Mutational analysis of a minibinder against a DUF2240 family protein

The starting design is a 71-residue helical minibinder set against a DUF2240 family protein from Methanocorpusculaceae, possibly a single domain of it. All structures and changes in binding described here are computed, not measured.

Target sequence: MTERETAVAAPFRHRNADHLRQVDLIFYYTQDKKWMSLDKAKKLISIAEKTGLIKKENTGDYSLRDDLREVKIPLGFRATDEIFVIDESQTIDTLEKLLDDIAETARIEKKDLASEMERIRKHFDNLIGPEAAVILLAKKYRVAYEPYKADLIKRIEE

Starting binder: EEEEEELEEFYENMSEAELRFLKKLIFGGFRKNQRKKGVSKKKILKIFKEIMSFISSDVNGDSPYDEFLSQ

Binder helix 2 lays F21 and L25 against a largely nonpolar surface around target I135 and I153, while helix 3 covers target F124, L127 and L136. Salt bridges, including binder E18 to target K149 and binder K43 to target D125, flank these contacts. Below, residues numbered above 100 belong to the target and all others to the binder. Each variant is built from and compared with the parent, the best design up to that point.

1. Versus the starting design, L25A/F30Y/E50T is predicted to bind far worse. The variant has no reliable placement on the target. In the parent, L25 reaches target I135, L152, I153 and I156, F30 rests against L127, and E50 hydrogen-bonds to H123. Alanine would leave much of the leucine's space empty, a plausible cause, although the mutations are not separated.

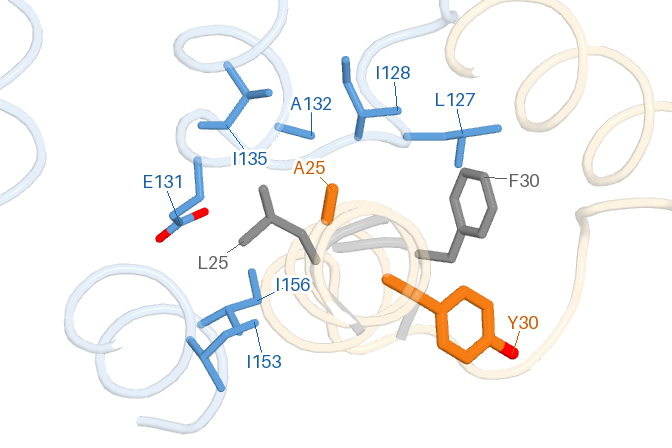
L25A and F30Y near target L127, I135 and I153, with the variant overlaid on the parent's pose, old side chains gray, new ones orange and target residues blue. In every panel, a dashed line is a polar contact in that particular model; the text counts only contacts that most of the models share.

2. L25V/I55M has higher predicted affinity than the parent. Valine keeps target E131, A132 and I135 but gives up L152, I153 and I156. Where I55 met only target L136, methionine also reaches I135, K139 and Y145, and its backbone hydrogen-bonds to K139. The longer, flexible side chain may more than repay the smaller one at position 25. This variant becomes the parent.

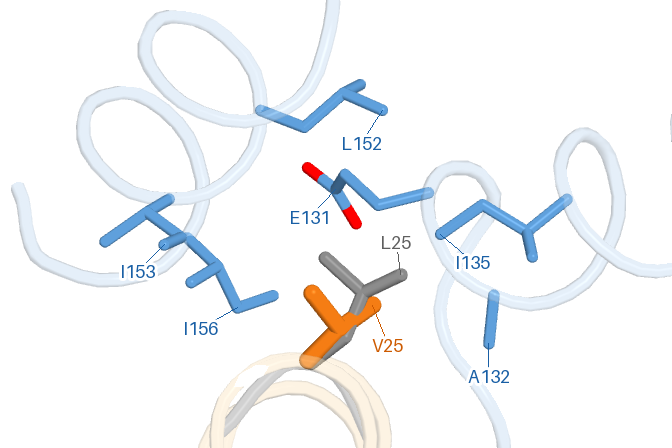
L25V beside target E131, A132, I135, L152, I153 and I156.

3. For F54V/L69M/Q71N, the prediction is essentially no departure from the parent. V54 retains target L136 but loses K139 and K140, M69 lies against I120 and K140 as leucine did, and N71 drops a backbone hydrogen bond to R119. The lost contacts appear to matter little, and the parent is retained.

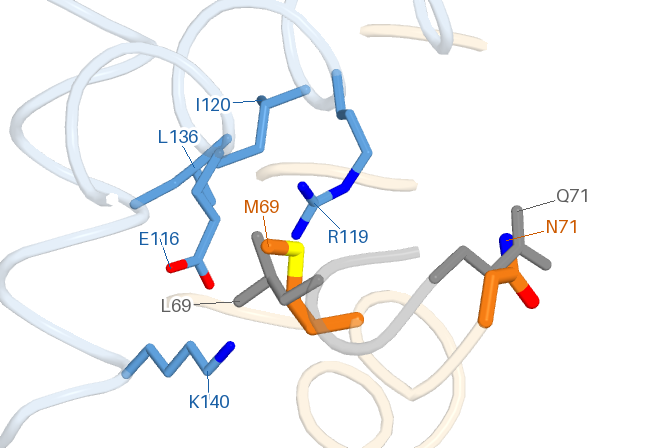
L69M and Q71N with target R119, I120 and K140.

4. When V25Y/F30V/V59L/F68M is modeled, the complex is strongly destabilized. No dependable binding mode emerges. The parent's V25 sits close against target E131, A132 and I135, where a tyrosine ring may not fit. The contacts of F30 with target L127, V59 with K139 and F68 with F124 are also at stake, so crowding is only one possible explanation.

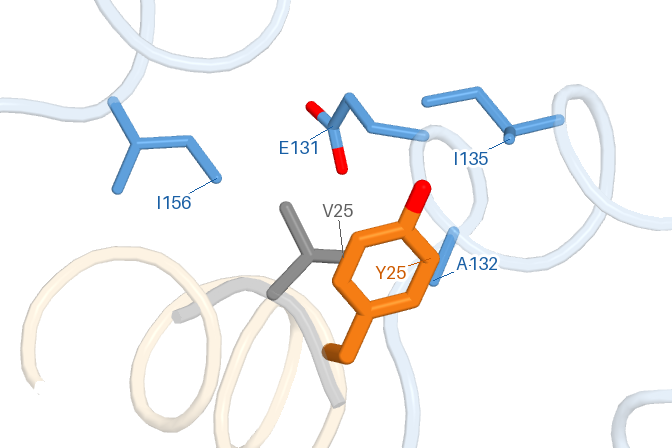
V25Y among target E131, A132, I135 and I156.

5. Predicted affinity after K43R/G61P/L69M stands above that of the parent. Arginine preserves the salt bridge to target D125, and M69 adds L137 to the leucine's contacts with I120 and K140. P61 has no lasting contact here but may stiffen the start of helix 4. Since L69M also appeared in the neutral variant 3, it cannot simply be credited. All three mutations are carried forward.

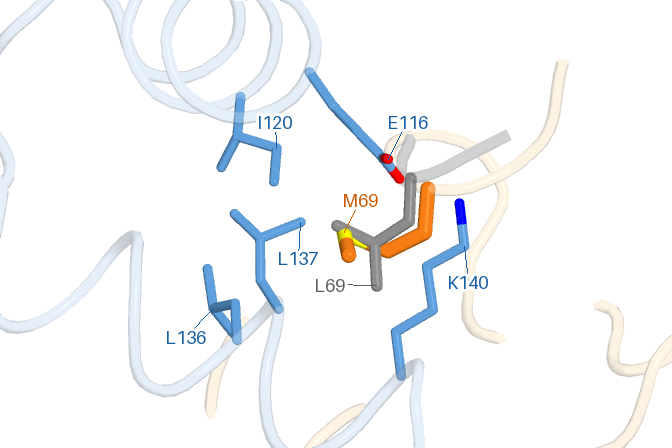
L69M near target I120, L136, L137 and K140.

6. The affinity of F30L/D62A is estimated to be close to that of the parent. Leucine touches target L127 and I128 but lacks the backbone hydrogen bond that F30 made to L127, possibly an even exchange. Position 62 stays off the target with either side chain. Neither mutation is adopted from this variant.

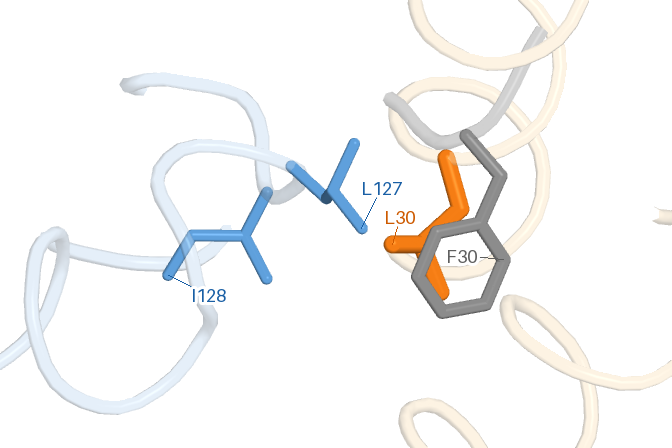
F30L next to target L127 and I128.

7. Versus the parent, F21L/F68S is expected to bind far worse. The model cannot place the binder with certainty. F21 had bridged target I135, Y145, K149 and I153, and F68 had covered H123, F124 and L136. Replacing both rings, one with a small polar group, probably removes too much nonpolar surface from separate parts of the interface.

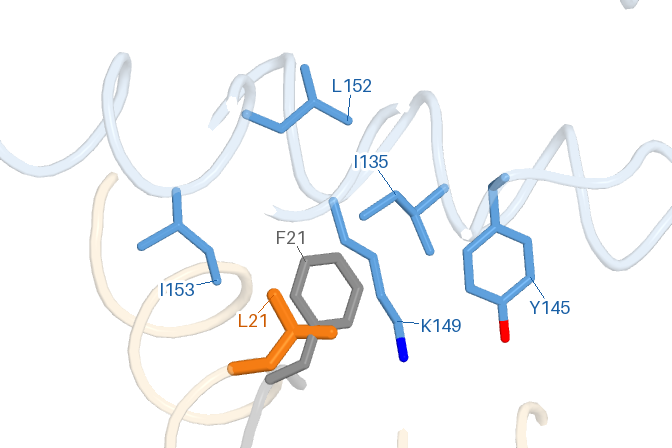
F21L facing target I135, Y145, K149, L152 and I153.

8. E18W/K32E has much lower predicted affinity than the parent. Tryptophan still leans on target Y145 but forfeits the glutamate's hydrogen bond to it and the salt bridge to K149. E32 leaves the target, whereas lysine donated hydrogen bonds to the backbone of R155 and I156, which a carboxylate cannot do. These polar anchors appear hard to replace.

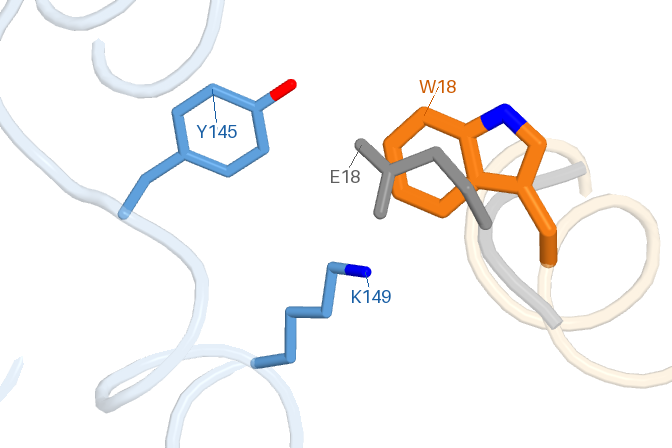
E18W with target Y145 and K149.

9. For E1S/F30L/D58Q/V59E, the prediction is an improvement over the parent. L30 again touches target L127 and I128, while F21 gains L152 and V25 gains L152 and I153. Positions 1 and 58 remain clear of the target, and E59 loses the valine's contacts with K139 and R142. F30L brought no gain in variant 6, so the contacts do not fully explain this result. The variant becomes the parent.

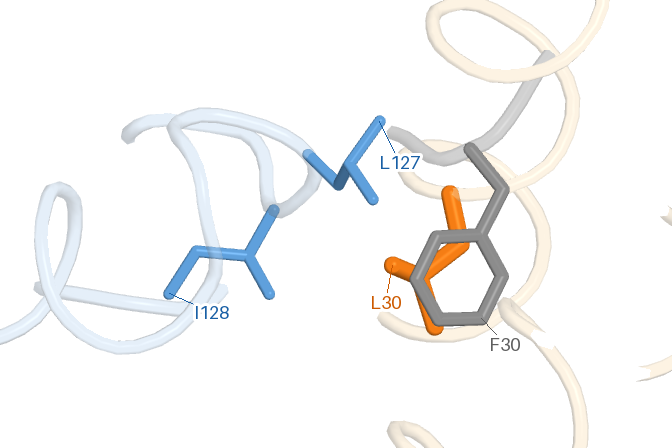
F30L alongside target L127 and I128.

10. When V25I/M55L is modeled, the complex is destabilized. I25 gains target E131 but loses I135 and I156. L55 keeps target L136 and K139 but gives up I135, Y145 and the backbone hydrogen bond to K139. With neither position now touching I135, the result is consistent with variant 2 in favoring the valine and methionine pair.

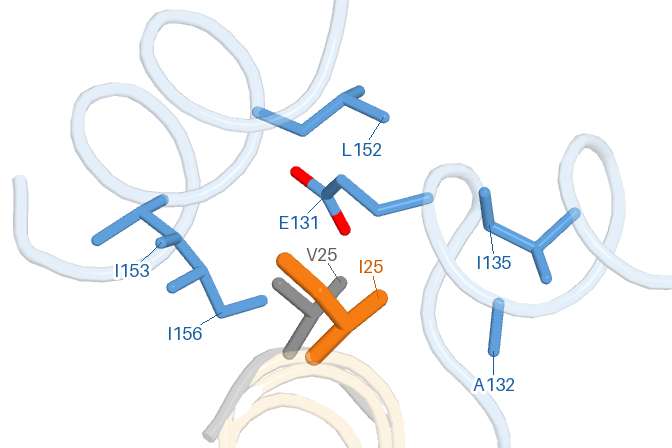
V25I amid target E131, I135, L152, I153 and I156.

11. Predicted affinity after I47E/E50D stands below that of the parent. E47 still meets target F124 and L127, but it puts a charge against these nonpolar side chains and close to the like charge of D125. The shorter D50 only grazes F124. Desolvation and repulsion at position 47 are likely contributors.

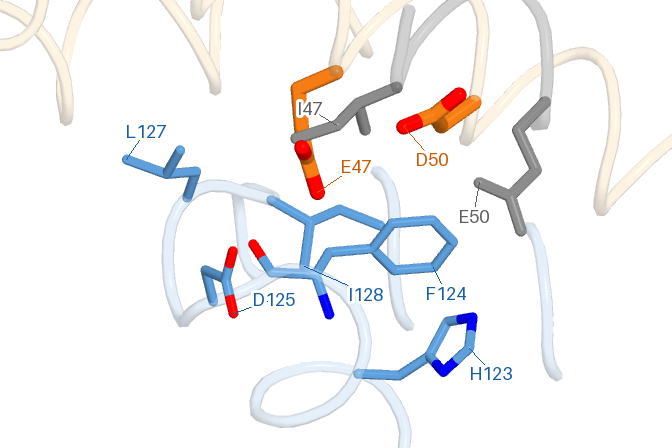
I47E and E50D near target H123, F124, D125 and L127.

12. The affinity of G28I/K32L/E50F/M69R is estimated to be far lower than that of the parent. The binder finds no convincing position. Isoleucine adds bulk where G28 skims target I156, leucine removes the amine that bonded to the I156 backbone, and F50 puts a ring beside F124. Arginine brings a positive charge to the methionine's site among target I120, L136, L137 and K140. Any of these could contribute.

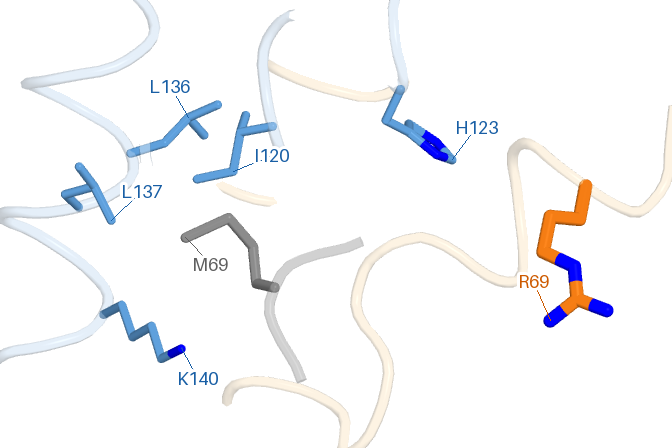
M69R near target I120, L136, L137 and K140, with the variant overlaid on the parent's pose.

13. Versus the parent, F54V/Q71N is predicted to bind about equally well. As in variant 3, valine holds target L136 while releasing K139 and K140, and N71 largely withdraws from R119. Y65 picks up target K140, which may compensate. The ring at position 54 seems dispensable, but the parent stays.

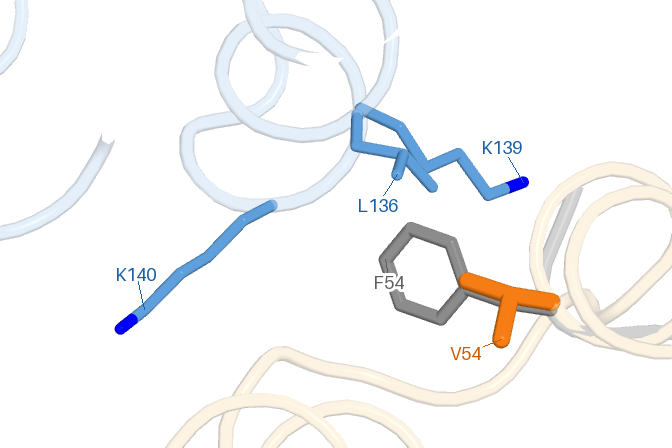
F54V with target L136, K139 and K140.

14. N33F/I47T/F54Y has lower predicted affinity than the parent. F33 adds target I128 but cannot make the asparagine's hydrogen bond to the L127 backbone. T47 loses target F124, and Y54 trades K139 and K140 for F124. Together with variant 11, this suggests that position 47 is best kept nonpolar, though neither variant isolates it.

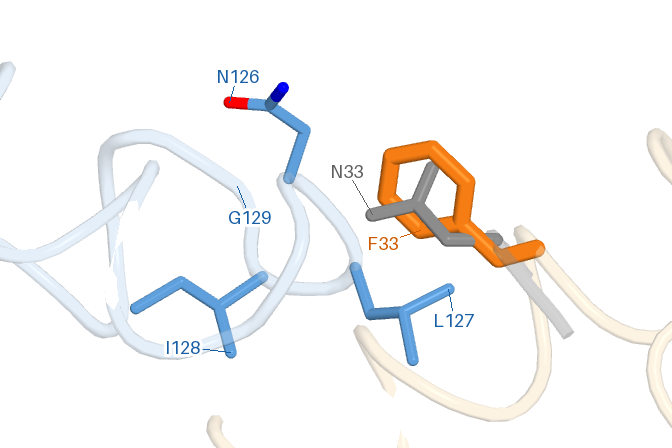
N33F by target N126, L127, I128 and G129.

15. For E18G/I51L, the prediction is a steep decline from the parent. Glycine abandons target Y145 and K149 and may also loosen helix 2. L51 keeps the isoleucine's contacts with target F124 and L136 and adds I128. The loss of E18, shared with variant 8, is therefore the likelier cause.

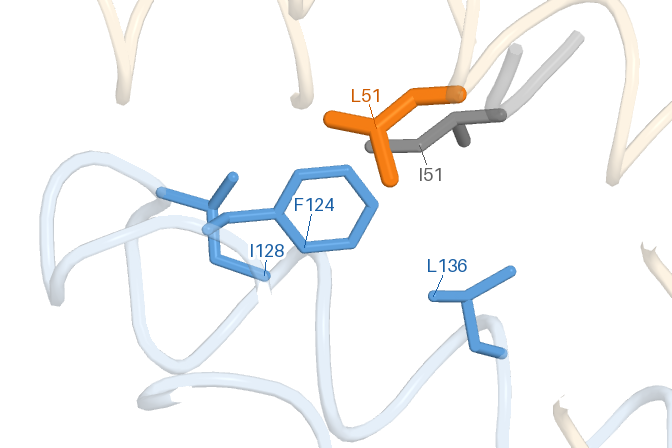
I51L against target F124, I128 and L136.

16. When E6I/F68M is modeled, the complex is stabilized. Position 6, in helix 1, does not engage the target before or after. M68 stays against target F124, gives up side-chain contact with H123 and L136, and moves its backbone hydrogen bond from R119 to H123. Y65 gains target I120 and K140, while M69 exchanges L136 and L137 for H123. A flexible methionine may let helix 4 settle differently, although an indirect effect of E6I is not excluded. Both mutations are carried forward.

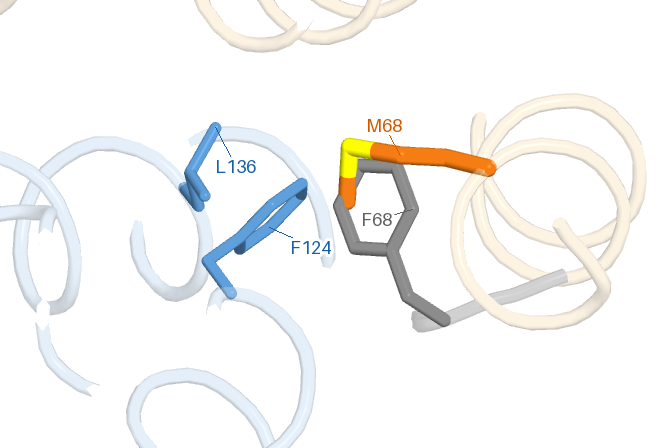
F68M with target F124 and L136, the parent overlaid on the variant's pose.

17. Predicted affinity after E18F/V25P/I51F/M68L stands far below that of the parent. No trustworthy arrangement is obtained. Phenylalanine removes the polar bonds of E18 to target Y145 and K149, and proline probably distorts helix 2 where it meets I135 and I153. Positions 51 and 68, both adjoining target F124, change shape as well, so the cause is unresolved.

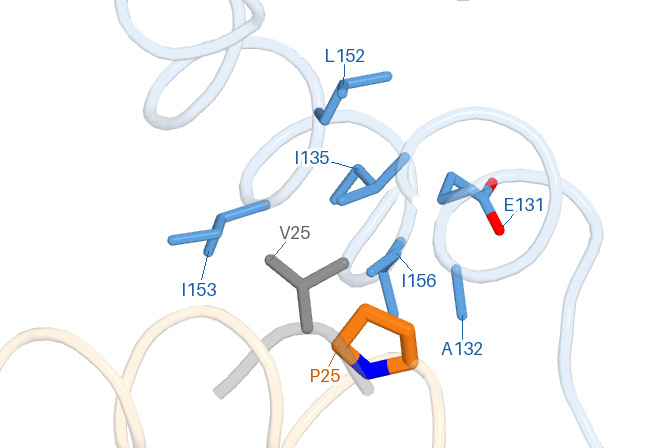
V25P opposite target I135, L152, I153 and I156.

18. The affinity of L30I/K32N/N33Q/M69F is estimated to be lower than that of the parent. I30 keeps target I128 but loses L127, and Q33 no longer hydrogen-bonds to the L127 backbone. N32 preserves the bond to target I156, while F69 keeps I120 and trades H123 for L136, L137 and K140. The broader contact at position 69 apparently fails to offset a weaker hold on the L127 loop.

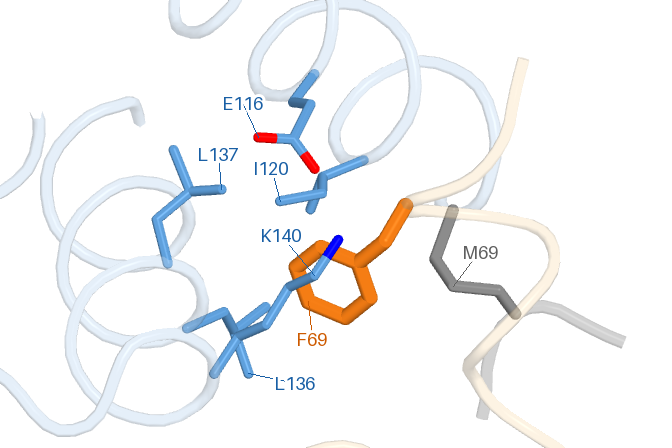
M69F near target I120, L136, L137 and K140, the parent overlaid on the variant's pose.

19. Versus the parent, F21K/D62Q is expected to bind far worse. The binder's placement becomes uncertain. Lysine would put a charge where F21 lay among target I135, Y145, L152 and I153, next to the positive K149. D62 only brushed target K140, and its replacement was tolerated in variant 6, so F21K is the more probable cause.

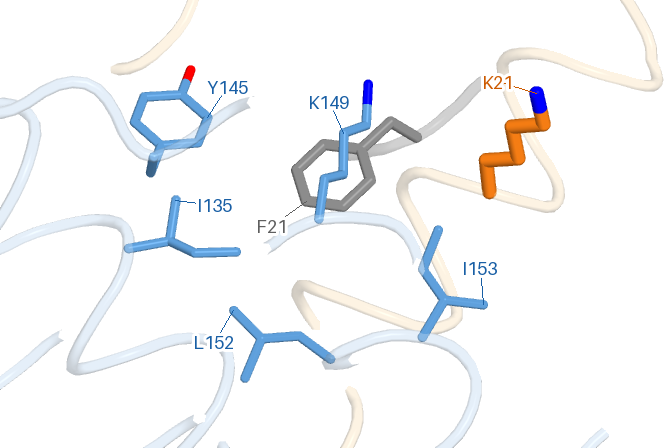
F21K facing target I135, Y145, K149, L152 and I153.

Variant 16 is the best design overall and is predicted to bind far better than the start, with a well-defined modeled interface. It carries E1S/E6I/L25V/F30L/K43R/I55M/D58Q/V59E/G61P/F68M/L69M.

Final binder: SEEEEILEEFYENMSEAELRFLKKVIFGGLRKNQRKKGVSKKRILKIFKEIMSFMSSQENPDSPYDEMMSQ

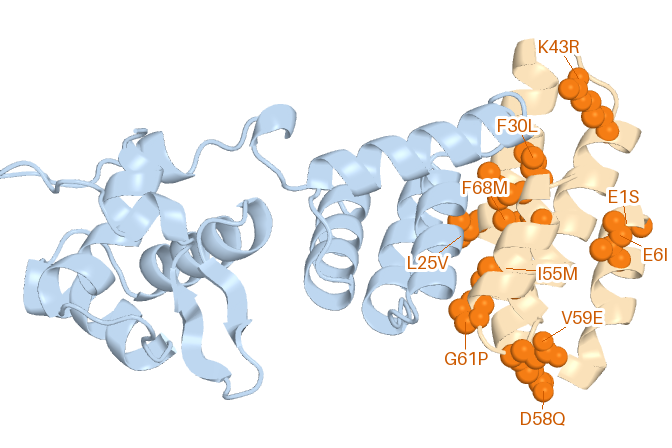
The whole final complex, with the target pale blue, the binder pale orange and side chains that differ from the start as orange spheres.

Because mutations were always made in groups, preferences at single positions are inferences. The predictions favor an aromatic F21 and a compact V25 on the target surface around I135, L152 and I153, with a long, flexible M55 reaching I135, L136 and Y145. They favor nonpolar L30, I47 and I51 over target F124, L127, I128 and L136, and methionines at 68 and 69 near F124 and I120. Position 54 accepts phenylalanine or valine.

Around this core, the favored polar contacts are E18 with target Y145 and K149, a hydrogen-bond donor at 32 for the I156 backbone, N33 with the L127 backbone, and a basic residue at 43 for D125. The predictions argue against replacing F21 or E18, placing alanine, tyrosine or proline at 25, and introducing charged or polar side chains at the nonpolar positions 47, 68 and 69.